# Reading a minibinder interface on nitrogen regulatory protein P-II

The target is nitrogen regulatory protein P-II from Maricaulaceae: MARTVRKKLIAIVETPHLKRLIDLFRQCGVTGFTVLEGREGSGLGGDWTREDVLDATEMKVVLSVMKPETAEKVFELAEPFFARYPGIIYAHDVEVVRGERF

The starting design is a 66-residue minibinder: MITVEQVIERTKRAFENNGFTVLKVKKVVFKDGAYHAYYDVEQSGVKYDALAIYRDGDIELHMNQQ

Predicted starting complex, target first:
């Protein structure tokens, strides 16, 4: 079974800026991503209709796996983004299963 | 106990709150203690195959560009 090294990017952004981050990902060729939304249950979700304090500082976590060269493009464009907006983006290597040849 | 209608309502709202327009509810499957709700969604003119996993009030939104 072949395994390939990729970058897993984690971005933490304020909700009002999420669309702009997703647009940035798309500009770099990222085609898939996950947004963690809920906080109900183990202290992350809201059993009580989301935080009763609705404000722009609510954070979203975005996850995506991509080729190392794509991650470099994302970091390059993300530098000015995170210089302007609160949050963080970081990455680490992961191995992904590419499946067997057909 | 949450109903399939409530799962659709909540996961649809989660997509909308995150800036996606829900185009179509494709199916909902319950397995392994979670609802898996499949959608077509759109943002900025880009369409995605999308999946919402609803587990104990937590929602994960997975998007893959079509």
């Amino acid at each position: 079974m072949a395994r390939t090294v990729r970058k897993k990017l984690i971005a933490i952004v304020e909700t009002p800026h999420l669309k702009r981050l997703i647009d940035l990902f798309r500009q770099c060729g990222v085609t898939g991503f996950t947004v963690l939304e809920g906080r109900e249950g183990s202290g992350l979700g809201g059993d009580w209709t989301r935080e009763d304090v609705l404000d722009a500082t609510e954070m979203k976590v975005v996850l995506s796996v991509m080729k190392p060269e794509t991650a470099e493009k994302v970091f390059e464009l993300a530098e000015p983004f995170f210089a302007r907006y609160p949050g963080i983006i970081y990455a680490h290597d992961v191995e992904v299963v590419r499946g067997e040849r057909f | 106990m949450i109903t399939v209608e409530q799962v659709i309502e909540r996961t649809k709202r989660a997509f909308e709150n995150n800036g996606f327009t829900v185009l179509k509810v494709k199916k909902v499957v319950f397995k392994d203690g979670a609802y898996h709700a499949y959608y077509d969604v759109e943002q900025s003119g880009v369409k995605y195959d999308a999946l919402a996993i609803y587990r104990d009030g937590d929602i994960e939104l997975h998007m893959n560009q079509q």

The site centres on the target's stretch from Thr31 to Glu40, whose strand pairs with the binder's fourth strand. Target Leu18, Ile22, Phe33 and Val35 offer nonpolar surface, among the charged Lys19, Asp23, Arg26, Glu37, Arg39, Glu40 and Lys60.

All structures and outcomes here are computed predictions, untested by experiment. Each trial edits the baseline, meaning the best design so far.

## 1. Ala14Leu and Met63Gly

Problem: Ala14, in the binder's first helix, grazes target Glu37. Met63, in its fourth strand, rests against target Phe33 and Val35 and pairs backbones with Phe33. What do Ala14Leu and Met63Gly do together?

Solution: Predicted binding is much weaker, and the baseline stands. The variant cannot be placed reliably on the target. Glycine may remove packing and loosen the strand, or leucine may crowd the helix; this trial cannot separate them.

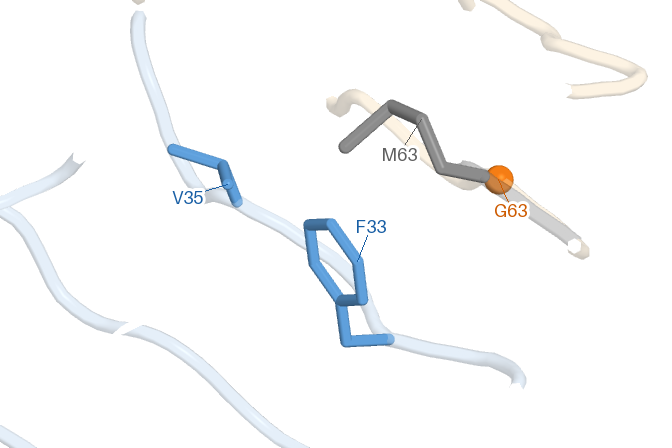
Met63Gly overlaid on the baseline pose, with the old side chain gray, the new residue orange and target Phe33 and Val35 blue. Throughout, dashed lines are the polar contacts of just the one model drawn; the text follows the consensus of the predictions, so the two can differ.

## 2. Asp58Glu

Problem: Binder Asp58, in the fourth strand, only brushes target Gly38, Arg39 and Glu40. Does the extra carbon of Asp58Glu matter?

Solution: It does: predicted binding is stronger, and the edit is kept. Glu58 makes only faint contact with target Arg39. Longer reach toward that positive charge may help, but the contacts do not explain the gain.

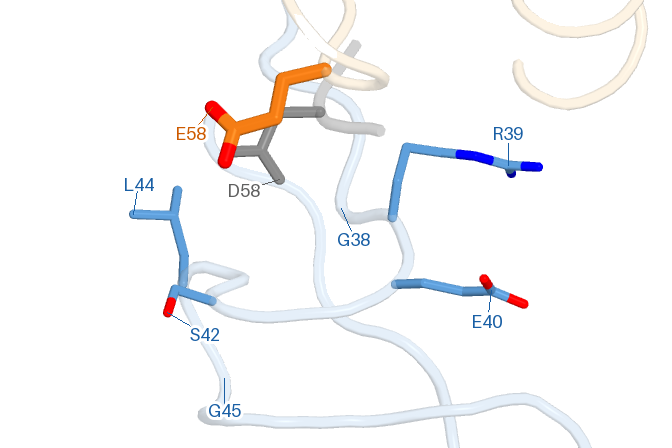
Asp58Glu beside target Gly38, Arg39 and Glu40.

## 3. Ala52Val and Met63Val

Problem: Binder Ala52, in the third strand, has no consistent target contact, while Met63 lies against target Phe33 and Val35. How does Ala52Val with Met63Val fare?

Solution: The pair gives far weaker predicted binding and is dropped. Val63 keeps its backbone bond and packing with target Phe33 but misses Val35, and Val52 gains no partner. Shorter reach could be responsible, as could crowding within the binder.

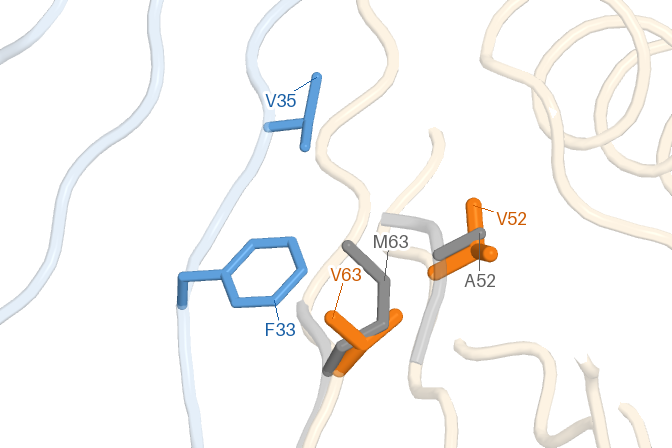
Met63Val and Ala52Val, with target Phe33 and Val35.

## 4. Asn18Gly

Problem: Binder Asn18, in the first helix, leans on target Leu18 and hydrogen-bonds to target Glu37 and Lys60. What follows from Asn18Gly?

Solution: Predicted binding becomes much weaker, so asparagine stays. No dependable bound arrangement emerges. Glycine has no side chain to make these contacts and may also destabilize the helix.

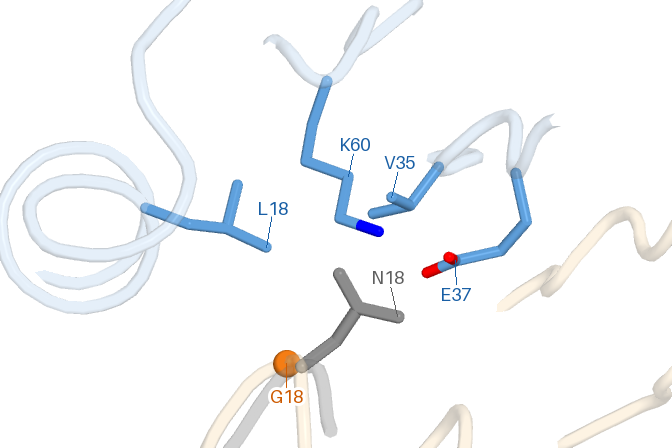
Asn18Gly among target Leu18, Val35, Glu37 and Lys60.

## 5. Met63Asn

Problem: Binder Met63 covers target Phe33 and Val35. What happens with Met63Asn alone?

Solution: Much weaker predicted binding leaves the baseline in place. The binder's position becomes uncertain. A short, polar amide probably suits this hydrophobic patch poorly, which fits the earlier trials that shortened this side chain.

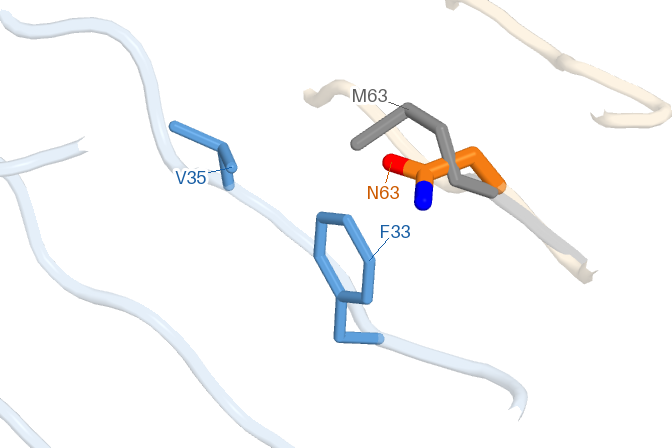
Met63Asn overlaid on the baseline pose, by target Phe33 and Val35.

## 6. His62Tyr

Problem: Binder His62, in the fourth strand, both touches and hydrogen-bonds to target Thr34. How does exchanging rings through His62Tyr affect the design?

Solution: Predicted binding is far weaker, and histidine remains. The model finds no convincing placement. Tyrosine is larger and carries its polar group farther out, so it probably cannot reproduce histidine's fit.

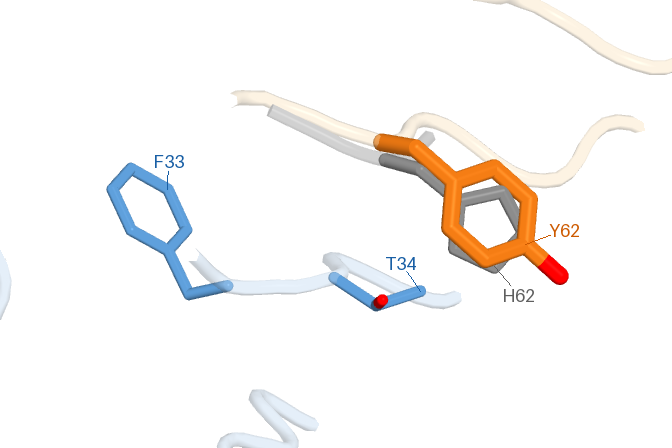
His62Tyr near target Phe33 and Thr34.

## 7. Gly19Glu

Problem: Binder Gly19, in the loop after the first helix, makes no lasting target contact. What does Gly19Glu do?

Solution: It makes predicted binding stronger and joins the baseline. Glu19 lies against target Lys19, which binder Gln43 now contacts too. The added surface, with a negative charge near lysine, plausibly helps, although no salt bridge appears.

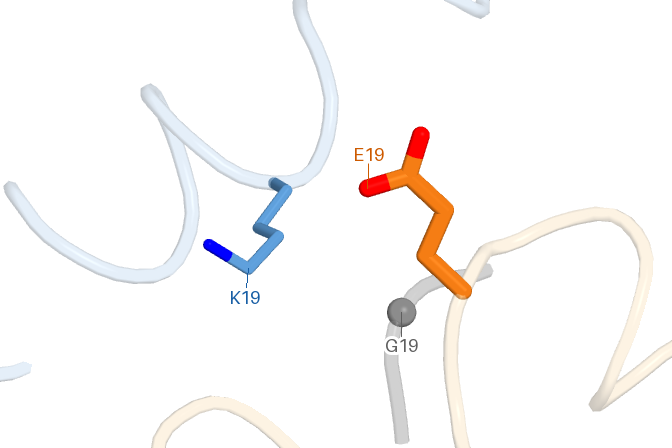
Gly19Glu beside target Lys19.

## 8. Asn18Arg

Problem: Binder Asn18 links target Glu37 and Lys60 by hydrogen bonds while touching target Leu18. How does Asn18Arg compare?

Solution: With arginine, predicted binding is much weaker, and the edit is discarded. No trustworthy complex results. Arginine could attract the glutamate, but it is probably too long here and may repel the lysine.

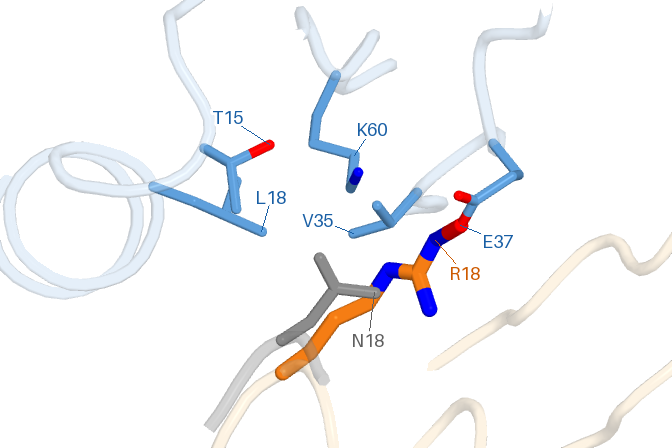
Asn18Arg with target Leu18, Glu37 and Lys60.

## 9. Ile59Val

Problem: Binder Ile59, in the fourth strand, makes backbone hydrogen bonds with target Glu37 and Gly38 and sits against Glu37 and Glu40. What comes of Ile59Val, one carbon smaller?

Solution: Predicted binding is weaker, so isoleucine stays. Val59 holds on to target Glu37 but loses the Gly38 bond and the Glu40 packing. The extra carbon seems to help seat the strand against this target loop.

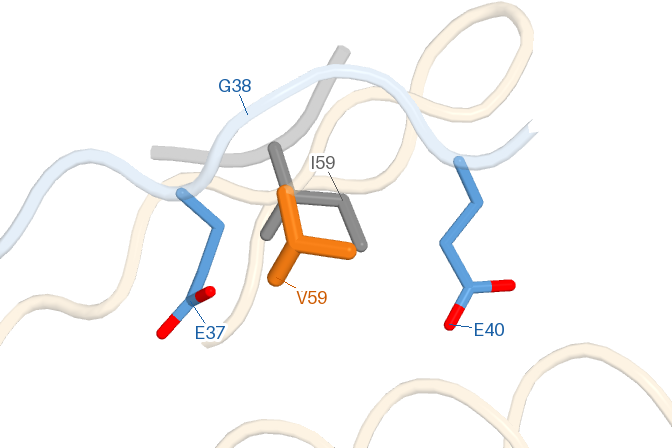
Ile59Val alongside target Glu37, Gly38 and Glu40.

## 10. Ala14Leu and Leu61Asp

Problem: Binder Ala14 now rests on target Glu37, and Leu61, in the fourth strand, pairs backbones with target Val35. What should we expect from Ala14Leu with Leu61Asp?

Solution: Neither is kept, as predicted binding is far weaker. The bound geometry is unresolved. Aspartate is a poor strand former and may disturb the pairing, but Ala14Leu is again not tested alone, so the cause stays open.

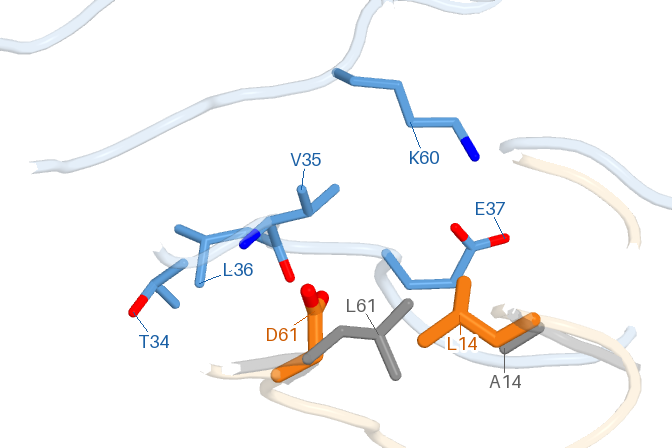
Leu61Asp and Ala14Leu overlaid on the baseline pose, with target Val35, Glu37 and Lys60.

## 11. Asn18His

Problem: Binder Asn18 touches target Leu18 and bonds to target Glu37 and Lys60. What does another polar side chain do, in Asn18His?

Solution: Predicted binding is much weaker, and the baseline holds. His18 touches all three residues but hydrogen-bonds only to Glu37. Binder Leu61 gains contact with target Glu37 as Ala14 loses it, and the bonds from binder Ser44 to target Asp23 and binder Ile59 to target Gly38 disappear. The ring may be nudging the whole interface out of place.

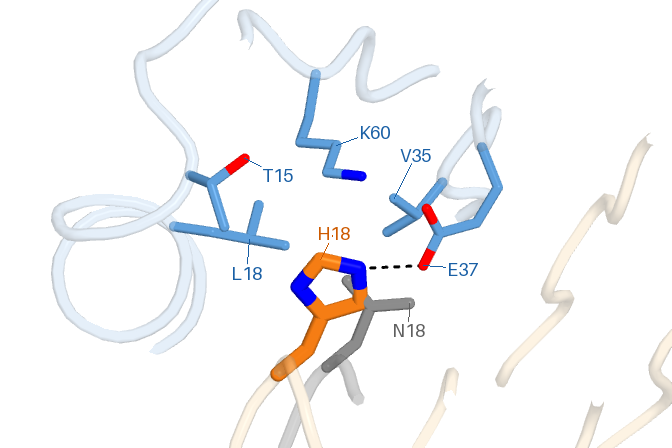
Asn18His amid target Leu18, Glu37 and Lys60.

## 12. Asn17Arg and Glu58Tyr

Problem: Binder Asn17, in the first helix, skims target Thr15. Binder Glu58 by now lies against target Arg39 and forms a salt bridge with it. What is the net effect of Asn17Arg and Glu58Tyr?

Solution: Predicted binding is stronger, and both edits go forward. Arg17 forms salt bridges with target Glu37 and Glu40, despite the nearby positive charges of target Arg50 and Lys60. Tyr58 lies over target Gly38 and Arg39, while binder Asp56 loses a backbone hydrogen bond to Arg39. The new bridges and ring packing may outweigh the losses, though neither edit can be credited alone.

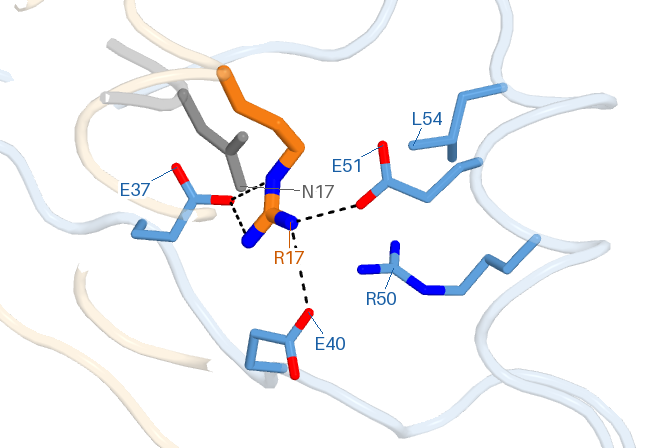
Asn17Arg with target Glu37, Glu40 and Arg50.

## 13. Asn18Leu

Problem: Binder Asn18 meets target Leu18 and hydrogen-bonds to target Glu37 and Lys60. What if Asn18Leu makes it nonpolar at a similar size?

Solution: The result is weaker predicted binding, and the edit is set aside. The new leucine contacts target Leu18, Val35 and Lys60 without either hydrogen bond, while binder Tyr48 gains one to target Arg26. Similar shape may explain why this costs less than the earlier replacements here.

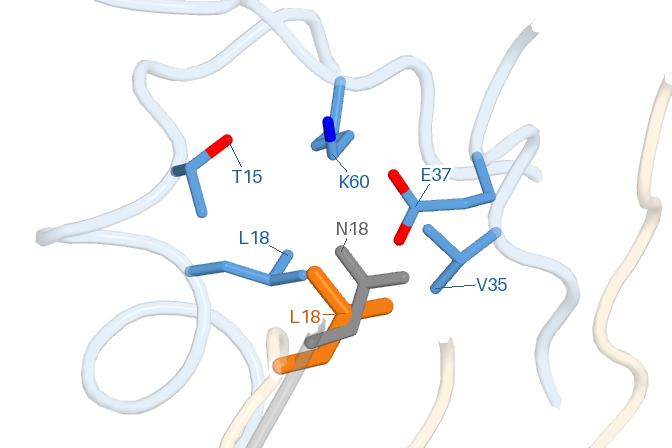
Binder Asn18Leu near target Leu18, Val35, Glu37 and Lys60.

## 14. Asp56Tyr

Problem: Binder Asp56, in the loop before the fourth strand, now has no stable target contact. What does Asp56Tyr change?

Solution: Predicted binding is essentially unchanged, so the baseline is retained. Tyr56 just grazes target Arg39, and binder Leu61 gains packing against target Val35. However, binder Tyr58 loses its packing with target Gly38 and Arg39, and binder Arg13 loses a salt bridge to target Glu40. Gains and losses may cancel.

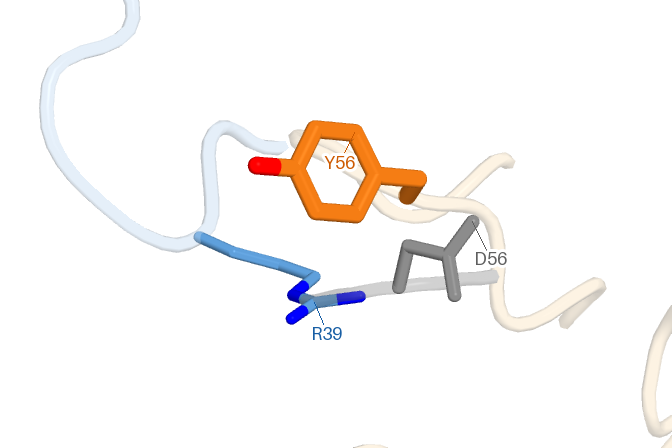
Asp56Tyr near target Arg39.

## 15. Tyr58Ser

Problem: Binder Tyr58 lies across target Gly38 and Arg39. What happens when Tyr58Ser offers a hydroxyl on a small side chain?

Solution: Predicted binding turns much weaker, and tyrosine stays. Ser58 scarcely reaches either residue, and binder Ile59 loses its backbone bond to target Gly38. Reach appears to matter here, consistent with glutamate outperforming aspartate.

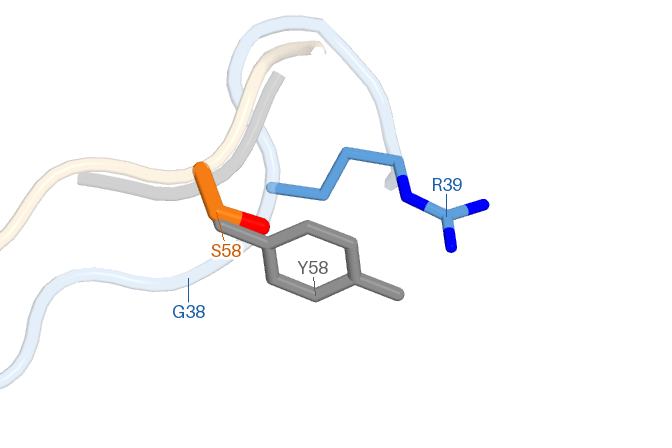
Tyr58Ser beside target Gly38 and Arg39.

## 16. Val46Asp and Gln65Met

Problem: Binder Val46, in the third strand, touches target Arg26. Binder Gln65, in the fourth, contacts target Thr31 and pairs with its backbone. Where do Val46Asp and Gln65Met lead?

Solution: They lead to stronger predicted binding and a new baseline. Asp46 forms a salt bridge with target Arg26, and Met65 keeps the Thr31 contacts while joining binder Tyr48 against that arginine. Target Gly38 loses its contact with binder Tyr58 and its bond to Ile59. Surrounding the arginine with both countercharge and packing probably helps, though each edit's share is unknown.

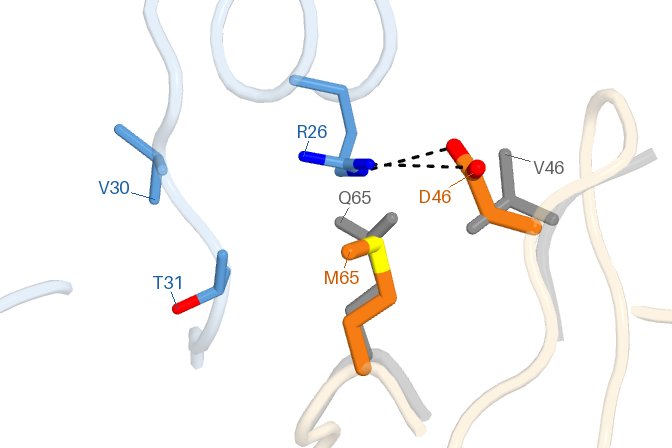
Gln65Met and Val46Asp with target Arg26, Val30 and Thr31.

## 17. Ser44Asp

Problem: Binder Ser44, in the loop between the second and third strands, hydrogen-bonds to target Asp23. How does Ser44Asp fare?

Solution: Predicted binding is far weaker, so serine is retained. The variant settles into no reliable position. Replacing a hydrogen-bond donor with a negative charge beside the target's aspartate likely turns attraction into repulsion.

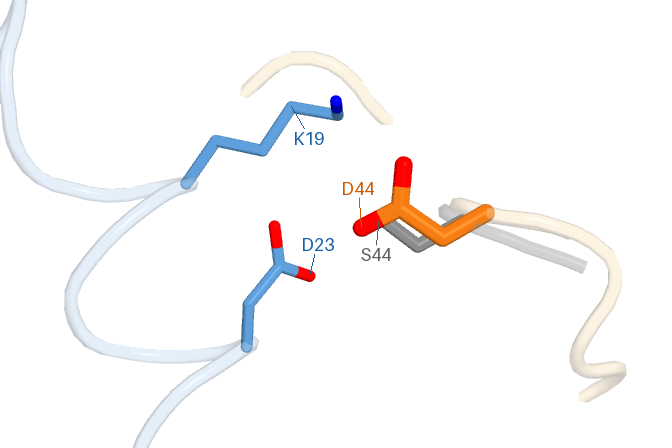
Ser44Asp overlaid on the baseline pose, by target Lys19 and Asp23.

## 18. Asn18Trp

Problem: Binder Asn18 still contacts target Leu18, Glu37 and Lys60. What does the broad ring of Asn18Trp bring?

Solution: It brings much weaker predicted binding and is not kept. The binder docks differently, with Trp18 against target Pro16, His17 and Thr57. The original space is probably too small for it.

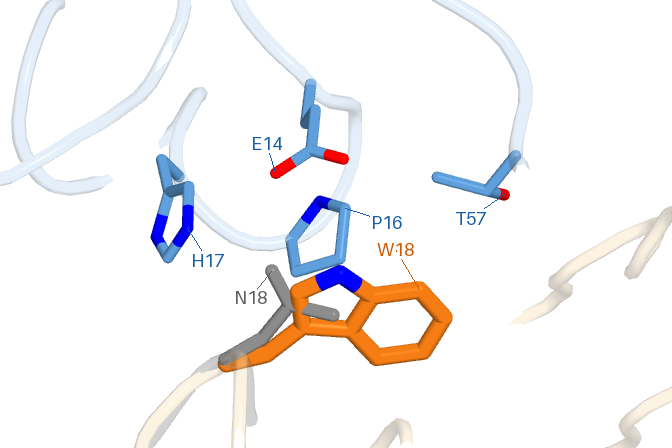
Asn18Trp with the baseline binder overlaid on the new pose, near target Pro16, His17 and Thr57.

## 19. Arg10Pro and Ser44Glu

Problem: Binder Arg10, in the first helix, rests against target Glu40 and Leu44, and binder Ser44 bonds to target Asp23. What do Arg10Pro and Ser44Glu produce?

Solution: Predicted binding is much weaker, and the baseline stands. Pro10 keeps only the Glu40 contact. Glu44 touches target Lys19 and forms salt bridges with it and Arg26, but sits near the negative Asp23. Binder Asp46 replaces Tyr48 in packing against target Arg26. Charge repulsion, a helix distorted by proline, or both may outweigh the new bridges.

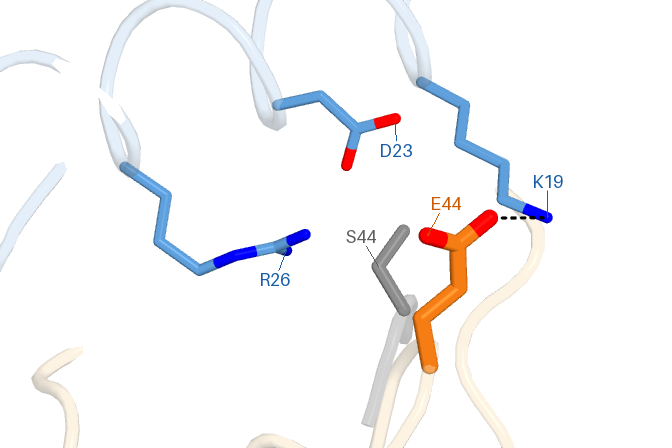
Ser44Glu among target Lys19, Asp23 and Arg26.

## What this target wants

The best design overall comes from trial 16: MITVEQVIERTKRAFERNEFTVLKVKKVVFKDGAYHAYYDVEQSGDKYDALAIYRDGYIELHMNMQ

Relative to the start it carries Asn17Arg, Gly19Glu, Val46Asp, Asp58Tyr and Gln65Met. Its predicted binding is much stronger, and its interface is modelled with confidence.

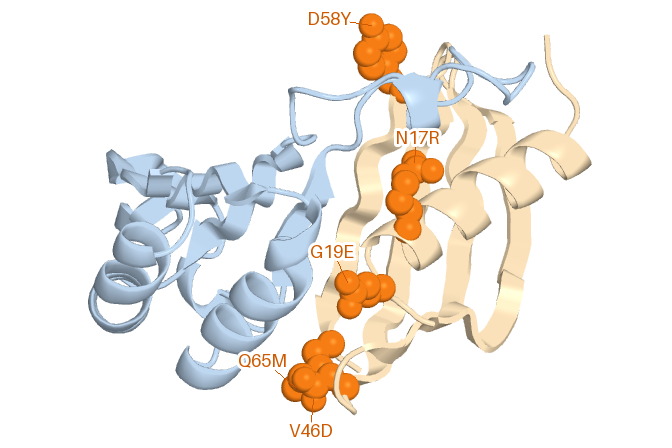
The final complex, with the target pale blue, the binder pale orange and side chains that differ from the start as orange spheres.

The predictions favor a fourth strand paired with the target's backbone through binder positions 59, 61, 63 and 65. Along it they favor a long hydrophobic Met63 over target Phe33 and Val35, His62 at target Thr34, isoleucine over valine at 59, and enough length at 58 to reach target Arg39.

Elsewhere they favor compact polar residues: binder Asn18, which bonds to both target Glu37 and Lys60 and outperforms every replacement tried, and binder Ser44 facing target Asp23. Complementary charges also appear welcome, with binder Glu19 by target Lys19, Arg17 by target Glu37 and Glu40, and Asp46 by target Arg26, although the last two are tested only in paired edits.

The predictions argue against resizing binder position 18 or removing its hydrogen bonds, shortening 58, 59 or 63, placing tyrosine at 62, and putting an acid at 44. Binder Pro10, Leu14, Val52 and Asp61 remain suspect, but none is tested alone.